Reading a minibinder's interface with a GIY-YIG nuclease

The binder covers a patch of helix, strand and loop on a GIY-YIG nuclease family protein from Bacillaceae. The patch mixes hydrophobic side chains with charged groups and exposed backbone, and the 93-residue binder meets it with its second and third helices.

Target sequence: MELNNYLSLFDDYIVAPGFNRSDISKWFSMNKHKDNNRGVYAILNYKLEILYIGSSIDLRNRVPHHLYQDKLTGYFQDVLLVGIKYVAEGDVTGLERDYIRKLKPKLNKYRYNFRS

Starting binder: DIEELEKKVKKTDKLFKKIIKKKKKGSAESQEEADDLKKEFIDVFREILRIQLKLLKKAKKDGASEEEIKELQDYFDKIVKQILKQIDVMEKN

Predicted starting complex, target first:
């Protein structure tokens, strides 16, 4: 697995000291000028394995909520990195599907690759 | 800055050696100490990644060629591969 593959697919990366809700929310507040809160995100563990890929029209709320659920359940292994691809206009679900097909995240099939 | 990056990589090396030594002792106390050191190792790995990403962003902003970016990425990938190998060894013991 190579770091440069993620740099070509994602616009930005959250590498916070801890992946709690406060740290992630603070990151989005400090980077709000770079995004429209819509996009695709990828959750990577400390082995740089892609665990999950999702999308949202409101990444600021979705990403911290998803990671908080992991902290409570242990669903994801220790998160190291969250990659973000911003989608100002168009079909975020379609891009999510393309990224899932390309990157084959380990855990999405347990969630049936669907989001409400 | 490359100097800070290399300092952090040396720190992961030192932490790795300490972790392996503690794991080889096998006591519950030594395993707990190794787990604490592993948390610190992963924190330093996060800092390494932060520095690498910042340096790549700056190089692109400064107009570095695709070839220069590739060389920098290859150097960073070697560091990441070393760290991932160290993690694999830690988890086998």
């Amino acid at each position: 697995m190579e770091l440069n593959n993620y740099l070509s697919l994602f616009d930005d990366y959250i590498v916070a000291p801890g992946f709690n809700r406060s740290d992630i929310s603070k990151w989005f507040s400090m980077n709000k000028h770079k995004d429209n809160n819509r996009g695709v995100y990828a959750i990577l563990n400390y082995k740089l394995e892609i665990l999950y890929i999702g999308s949202s029209i409101d990444l600021r709320n979705r990403v911290p909520h998803h990671l908080y659920q992991d902290k409570l359940t242990g669903y994801f292994q220790d998160v190291l990195l969250v990659g973000i691809k911003y989608v100002a206009e168009g079909d975020v679900t379609g891009l999510e599907r393309d990224y899932i097909r390309k990157l084959k995240p380990k855990l999405n099939k347990y969630r049936y690759n669907f989001r409400s | 800055d490359i100097e800070e990056l290399e300092k952090k990589v040396k720190k992961t090396d030192k932490l790795f050696k300490k972790i392996i030594k503690k794991k080889k002792k096998g006591s519950a106390e030594s395993q707990e100490e190794a787990d604490d050191l592993k948390k610190e190792f992963i924190d330093v790995f996060r800092e390494i990644l932060r520095i690498q990403l910042k340096l790549l962003k700056k190089a692109k902003k400064d107009g570095a060629s695709e070839e220069e970016i590739k060389e920098l990425q290859d150097y960073f990938d070697k560091i990441v591969k070393q760290i991932l190998k160290q993690i694999d060894v830690m988890e086998k013991n």

All structures and binding effects described here come from computer prediction, not laboratory measurement. Each trial makes replacements in the binder and is compared with the parent sequence, the best design so far.

Trial 1. Problem: Could Arg50→Met and Leu53→Phe, in helix 2, cost the binder some grip? Solution: Yes, the predicted grip loosens greatly. In the parent, Arg50 lies against target Val15 and hydrogen-bonds to its backbone, while Leu53 meets target Leu7 and Tyr13. The variant cannot be placed reliably. Methionine cannot donate that bond, and phenylalanine may be too bulky.

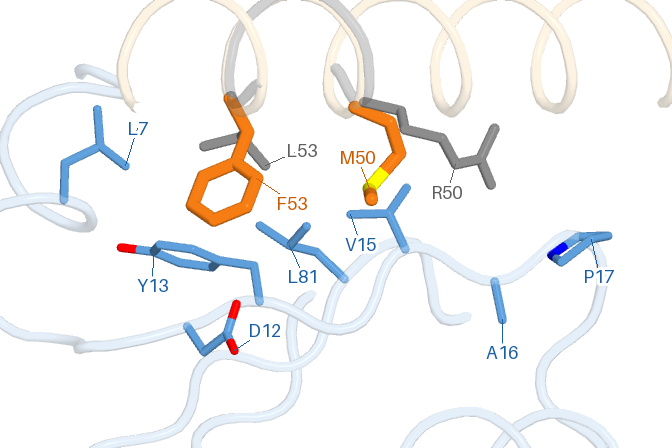
Arg50→Met and Leu53→Phe on the parent's pose near target Leu7, Tyr13 and Val15, with old side chains gray, new ones orange and target residues blue. Dashes in these pictures mark polar contacts in a single prediction; the text counts only contacts that most of the models share.

Trial 2. Problem: Would Arg46→Glu and Arg50→Asn, in helix 2, strengthen the grip? Solution: No, they are predicted to weaken it severely. Arg46 rests on target Val15 and Leu80 and bonds to the Val79 backbone. No dependable pose emerges, perhaps because glutamate cannot donate to backbone oxygens and asparagine lacks Arg50's reach.

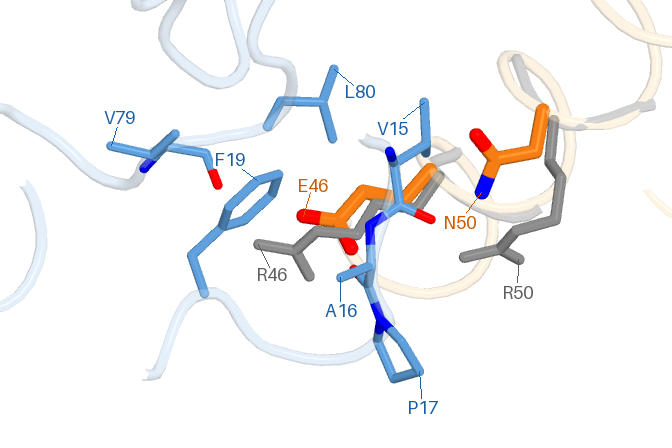
Arg46→Glu and Arg50→Asn on the parent's pose near target Val15, Val79 and Leu80.

Trial 3. Problem: Does the variant with Arg46→Phe and, in helix 3, Glu91→Leu bind less well than the parent? Solution: Yes, far less well in the model. Glu91 hydrogen-bonds to target Tyr46 and forms a salt bridge with Lys47. The variant's placement is uncertain, and neither hydrophobic newcomer can supply its predecessor's polar bonds.

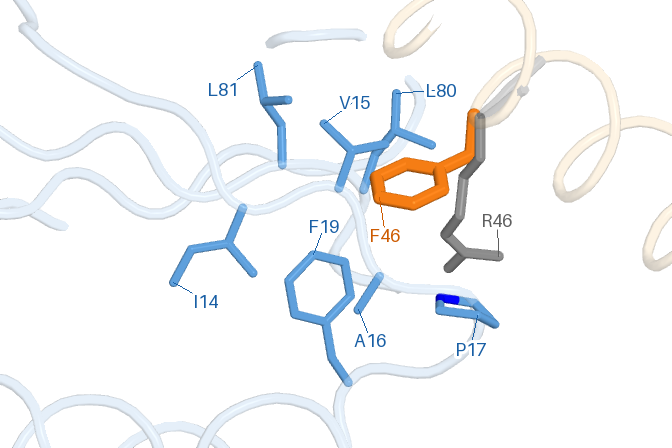
Arg46→Phe on the parent's pose near target Val15, Pro17 and Leu80.

Trial 4. Problem: Is there any binding benefit from Arg46→Gly and Arg50→Glu? Solution: None, the pair is a large predicted liability. Both arginine side chains that bond to the target backbone are gone, and no convincing pose appears. Glycine may also weaken the helix.

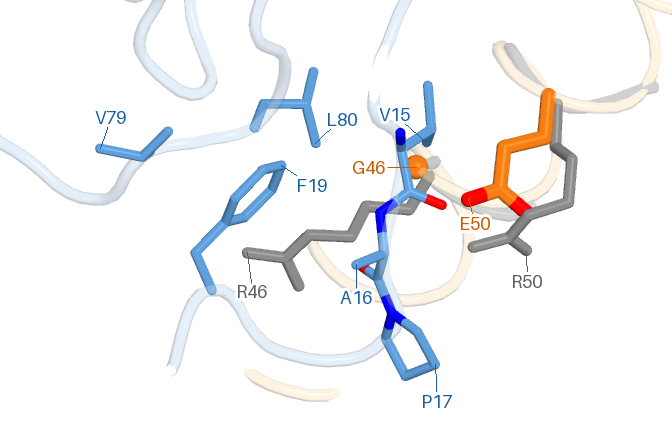
Arg46→Gly and Arg50→Glu on the parent's pose near target Val15, Pro17 and Val79.

Trial 5. Problem: Do Asp77→Gln and Lys81→Asn, in helix 3, make a better binder? Solution: No, a poorer one is predicted. Asp77 bonds to the target's Leu3 backbone, despite the like charge of nearby Glu2, which Lys81 grazes. The variant docks differently: Gln77 bonds to the backbone of target Tyr13 and Val15, and Asn81 just brushes Tyr13. Removing the repulsion apparently does not make up for leaving the original pose.

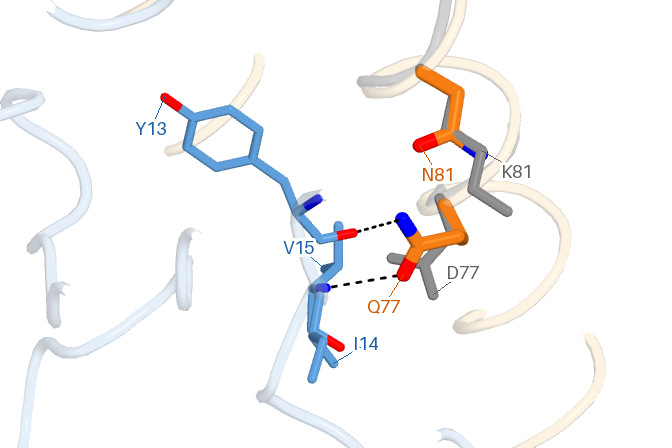
Asp77→Gln and Lys81→Asn near target Tyr13 and Val15, with the old binder laid onto the new pose.

Trial 6. Problem: Would you expect Lys39→Tyr and Asp62→Ala, in helix 2, to destabilise the complex? Solution: No, the model suggests they stabilise it. Lys39 has no lasting target contact, whereas Tyr39 lies against target Gln77 and hydrogen-bonds to Asp78, as suits a ring tipped with a hydroxyl. Binder Arg46 loses target Leu80 but gains a bond to the Gln77 backbone, and Arg50 reaches Pro17. Position 62 makes no steady contact either way, so tyrosine is the likelier cause, though it is not tested alone. Both replacements enter the parent sequence.

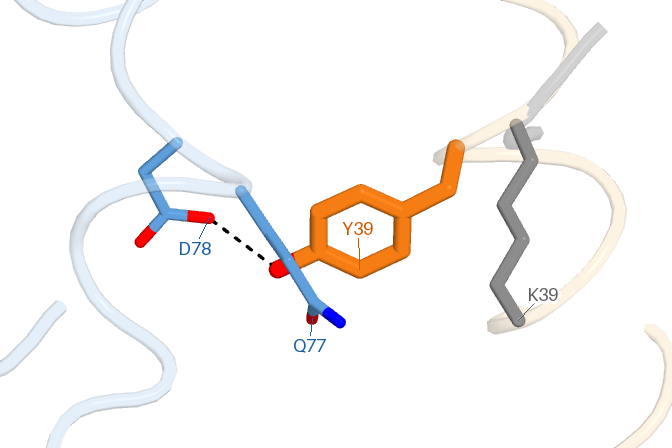
Lys39→Tyr beside target Gln77 and Asp78.

Trial 7. Problem: Could Arg46→Gln and, in helix 3, Val80→Ile loosen the binder's hold? Solution: Yes, the computed hold is much looser. Arg46 now bonds to the backbone of target Ala16, Gln77 and Val79, while binder Val80 only skims target Leu48. The variant finds no trustworthy pose. Glutamine, shorter and neutral, probably cannot span that network.

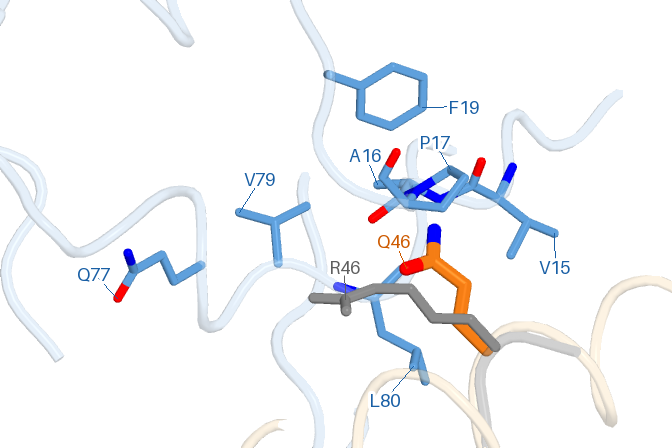
Arg46→Gln on the parent's pose near target Ala16, Gln77 and Val79.

Trial 8. Problem: Would Arg46→Gln with Glu91→Leu strengthen binding? Solution: No, predicted binding weakens sharply, and the pose is unresolved. The pair gives up arginine's backbone network and glutamate's bonds to target Tyr46 and Lys47. Every variant lacking Arg46 so far fares badly, though each carries a second replacement.

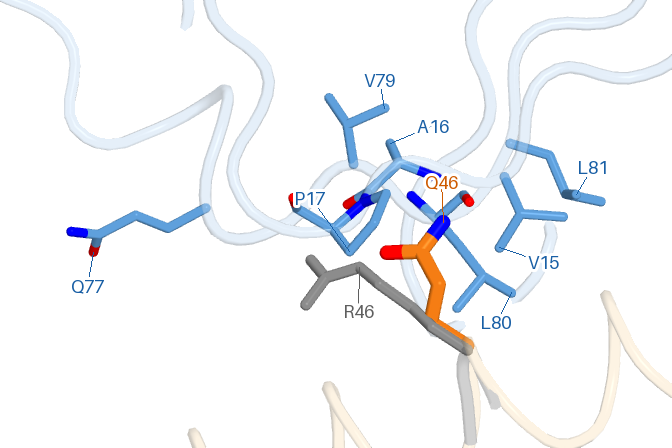
Arg46→Gln on the parent's pose near target Val15, Gln77 and Val79.

Trial 9. Problem: Does the variant with Tyr39→Trp and Phe45→His, in helix 2, bind less well? Solution: Yes, less well by prediction. Trp39 touches target Asp78 but loses tyrosine's hydrogen bond and its contact with Gln77, and binder Arg46 lets go of the Gln77 backbone. His45 still meets target Leu80, though its polar ring may suit leucine less than phenylalanine does. A few contacts gained elsewhere seem not to compensate.

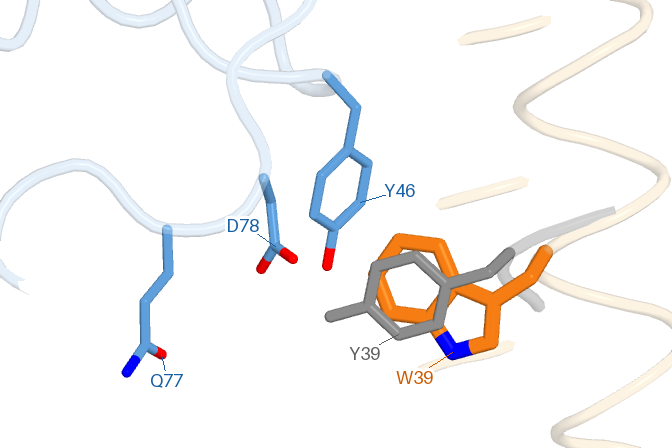
Tyr39→Trp near target Tyr46, Gln77 and Asp78.

Trial 10. Problem: Do Ile42→Thr in helix 2 and Lys81→Arg in helix 3 bring any benefit? Solution: None, the modelled harm is large. In the parent, Ile42 presses on target Tyr46 and Lys81 forms a salt bridge with Glu2. The variant has no reliable placement. Arginine keeps the charge, so the smaller, more polar threonine is the likelier suspect.

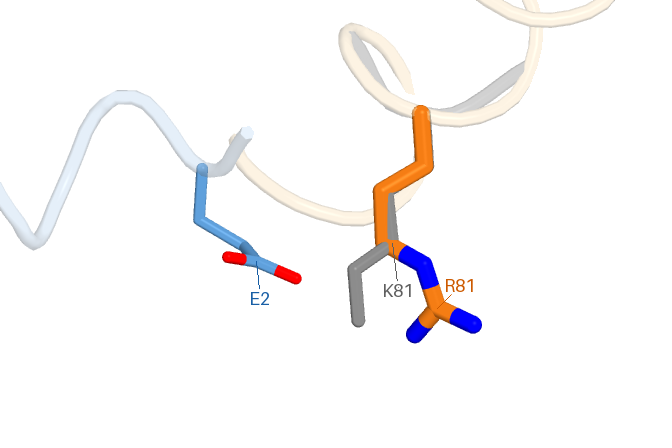
Lys81→Arg on the parent's pose beside target Glu2.

Trial 11. Problem: Is the version with Leu56→Ala and Lys57→Phe, late in helix 2, the better binder? Solution: No, it is predicted to be poorer. Leu56 grazes target Leu7 and Lys57 grazes Asn31, and neither replacement keeps a steady contact. Such faint contacts do not fully explain the decline.

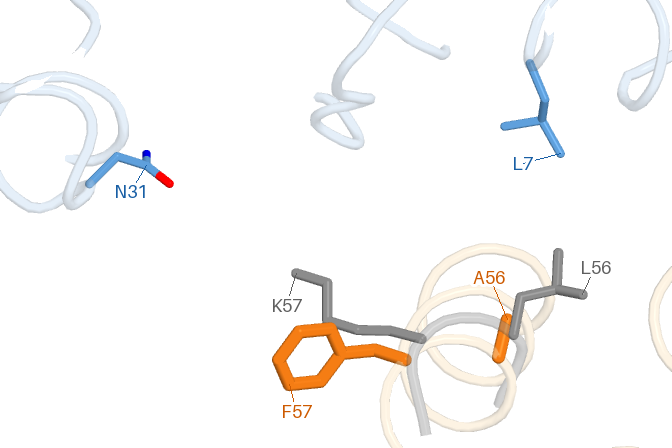
Leu56→Ala and Lys57→Phe near target Leu7 and Asn31.

Trial 12. Problem: Should Ile42→Val and, in helix 3, Ile87→Leu destabilise the complex? Solution: Yes, the predicted destabilisation is severe. Both isoleucines lean on target Tyr46, and Ile87 also meets Lys47. No clear pose survives. Both replacements remain hydrophobic, so exact size and branching may matter here.

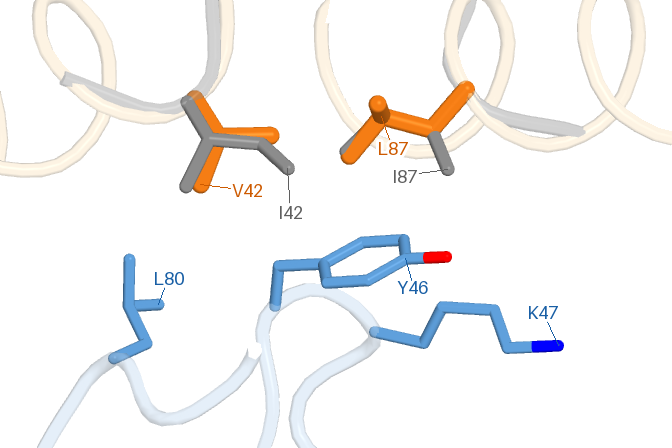
Ile42→Val and Ile87→Leu on the parent's pose near target Tyr46 and Lys47.

Trial 13. Problem: Could Gln73→Lys and Asp77→Glu, in helix 3, cost the binder some grip? Solution: No, the modelled grip tightens. Gln73 touches target Leu7, whereas Lys73 bonds through its own backbone to Asn4. Glu77 keeps aspartate's bond to the target's Leu3 backbone and adds packing and a backbone bond at Asn4, plausibly through its extra length, although the like charge of Glu2 stays close. Binder Val80 gains target Leu3, while Arg50 loses Pro17. The two replacements cannot be credited separately, and both join the parent sequence.

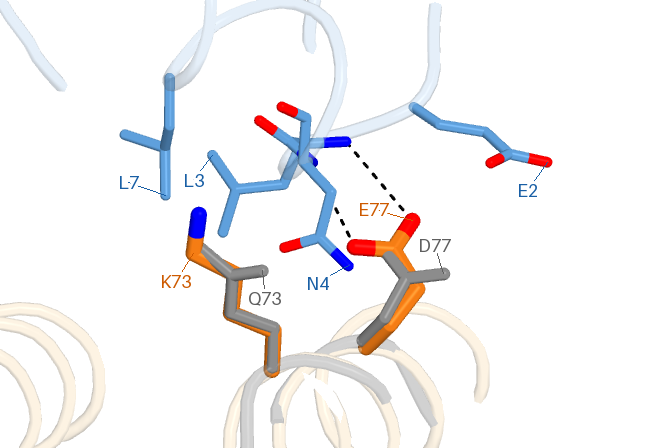
Gln73→Lys and Asp77→Glu near target Glu2, Leu3, Asn4 and Leu7.

Trial 14. Problem: Would Lys81→Phe and Leu84→Phe, in helix 3, strengthen the grip? Solution: No, the predicted grip is far weaker. Both rings reach target Leu3, but position 81 loses its salt bridge to Glu2, and position 84 keeps Lys47 while losing Leu48. Binder Lys57 gains a salt bridge to target Asp12, yet Lys38, Arg50 and Lys73 each lose a contact, suggesting that the added bulk shifts the fit.

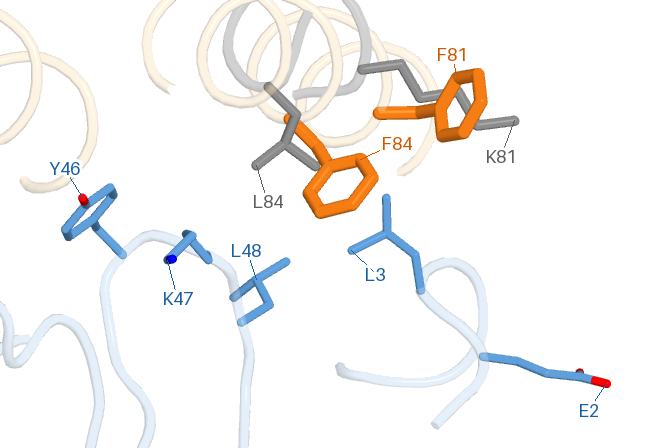
Lys81→Phe and Leu84→Phe near target Glu2, Leu3, Lys47 and Leu48.

Trial 15. Problem: Does the variant with Ala28→Pro and Asp35→Glu, early in helix 2, bind less well? Solution: No, it is expected to bind about as well. Neither position holds a steady target contact before or after, which probably explains the tolerance. The parent sequence stays unchanged.

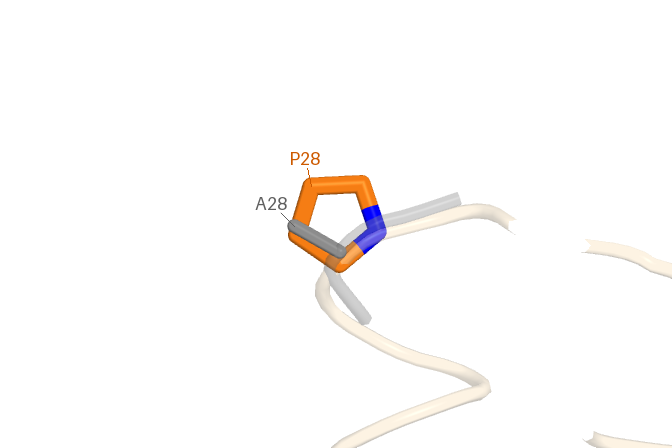
Ala28→Pro, with no target residue near enough to draw.

Trial 16. Problem: Is anything gained from Lys38→Arg and Phe45→Leu, in helix 2? Solution: No, they are a major predicted liability. Arg38 keeps lysine's hydrogen bond to target Tyr46 but not its packing, and forms a salt bridge with Asp78. Binder Tyr39 loses its own bond to Asp78, perhaps through competition. Leu45 still meets target Leu80, with a smaller surface. New contacts at target Tyr6 and Leu7 accompany the loss of Lys73's bond to Asn4.

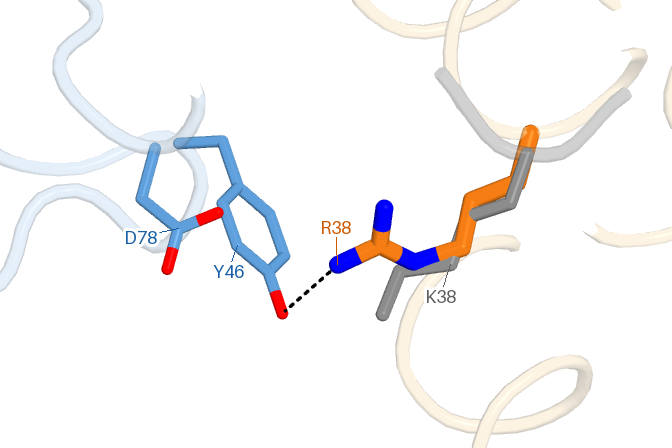
Lys38→Arg near target Tyr46 and Asp78.

The best design overall comes from trial 13 and carries Lys39→Tyr, Asp62→Ala, Gln73→Lys and Asp77→Glu. Its interface is confidently modelled, and its predicted binding is far better than the starting binder's.

Final binder: DIEELEKKVKKTDKLFKKIIKKKKKGSAESQEEADDLKYEFIDVFREILRIQLKLLKKAKKAGASEEEIKELKDYFEKIVKQILKQIDVMEKN

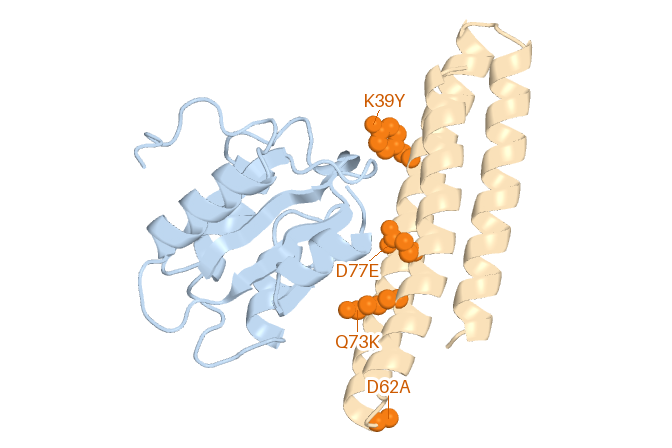
The final complex, with the target pale blue, the binder pale orange and side chains that differ from the start as orange spheres.

What does this target want? Since replacements come in pairs, single-position preferences are inferences. The predictions favor arginines at binder positions 46 and 50, long enough to bond to the target's loop backbone around Val15, Pro17, Gln77 and Val79. Around target Tyr46, Lys47 and Leu48, they favor the close hydrophobic fit of binder Ile42, Leu84 and Ile87, flanked by polar Lys38 and Glu91. Binder Phe45, Leu49 and Leu53 cover the hydrophobic surface of target Leu80, Leu81, Leu7 and Tyr13.

At the edges, the predictions favor Tyr39 for the target's Gln77 and Asp78, and Lys73, Glu77 and Lys81 for its N-terminal Glu2, Leu3 and Asn4. They argue against shortening the arginines, exchanging polar partners for hydrophobic ones, crowding helix 3 with aromatic rings, or assuming that a similar side chain will fit equally well.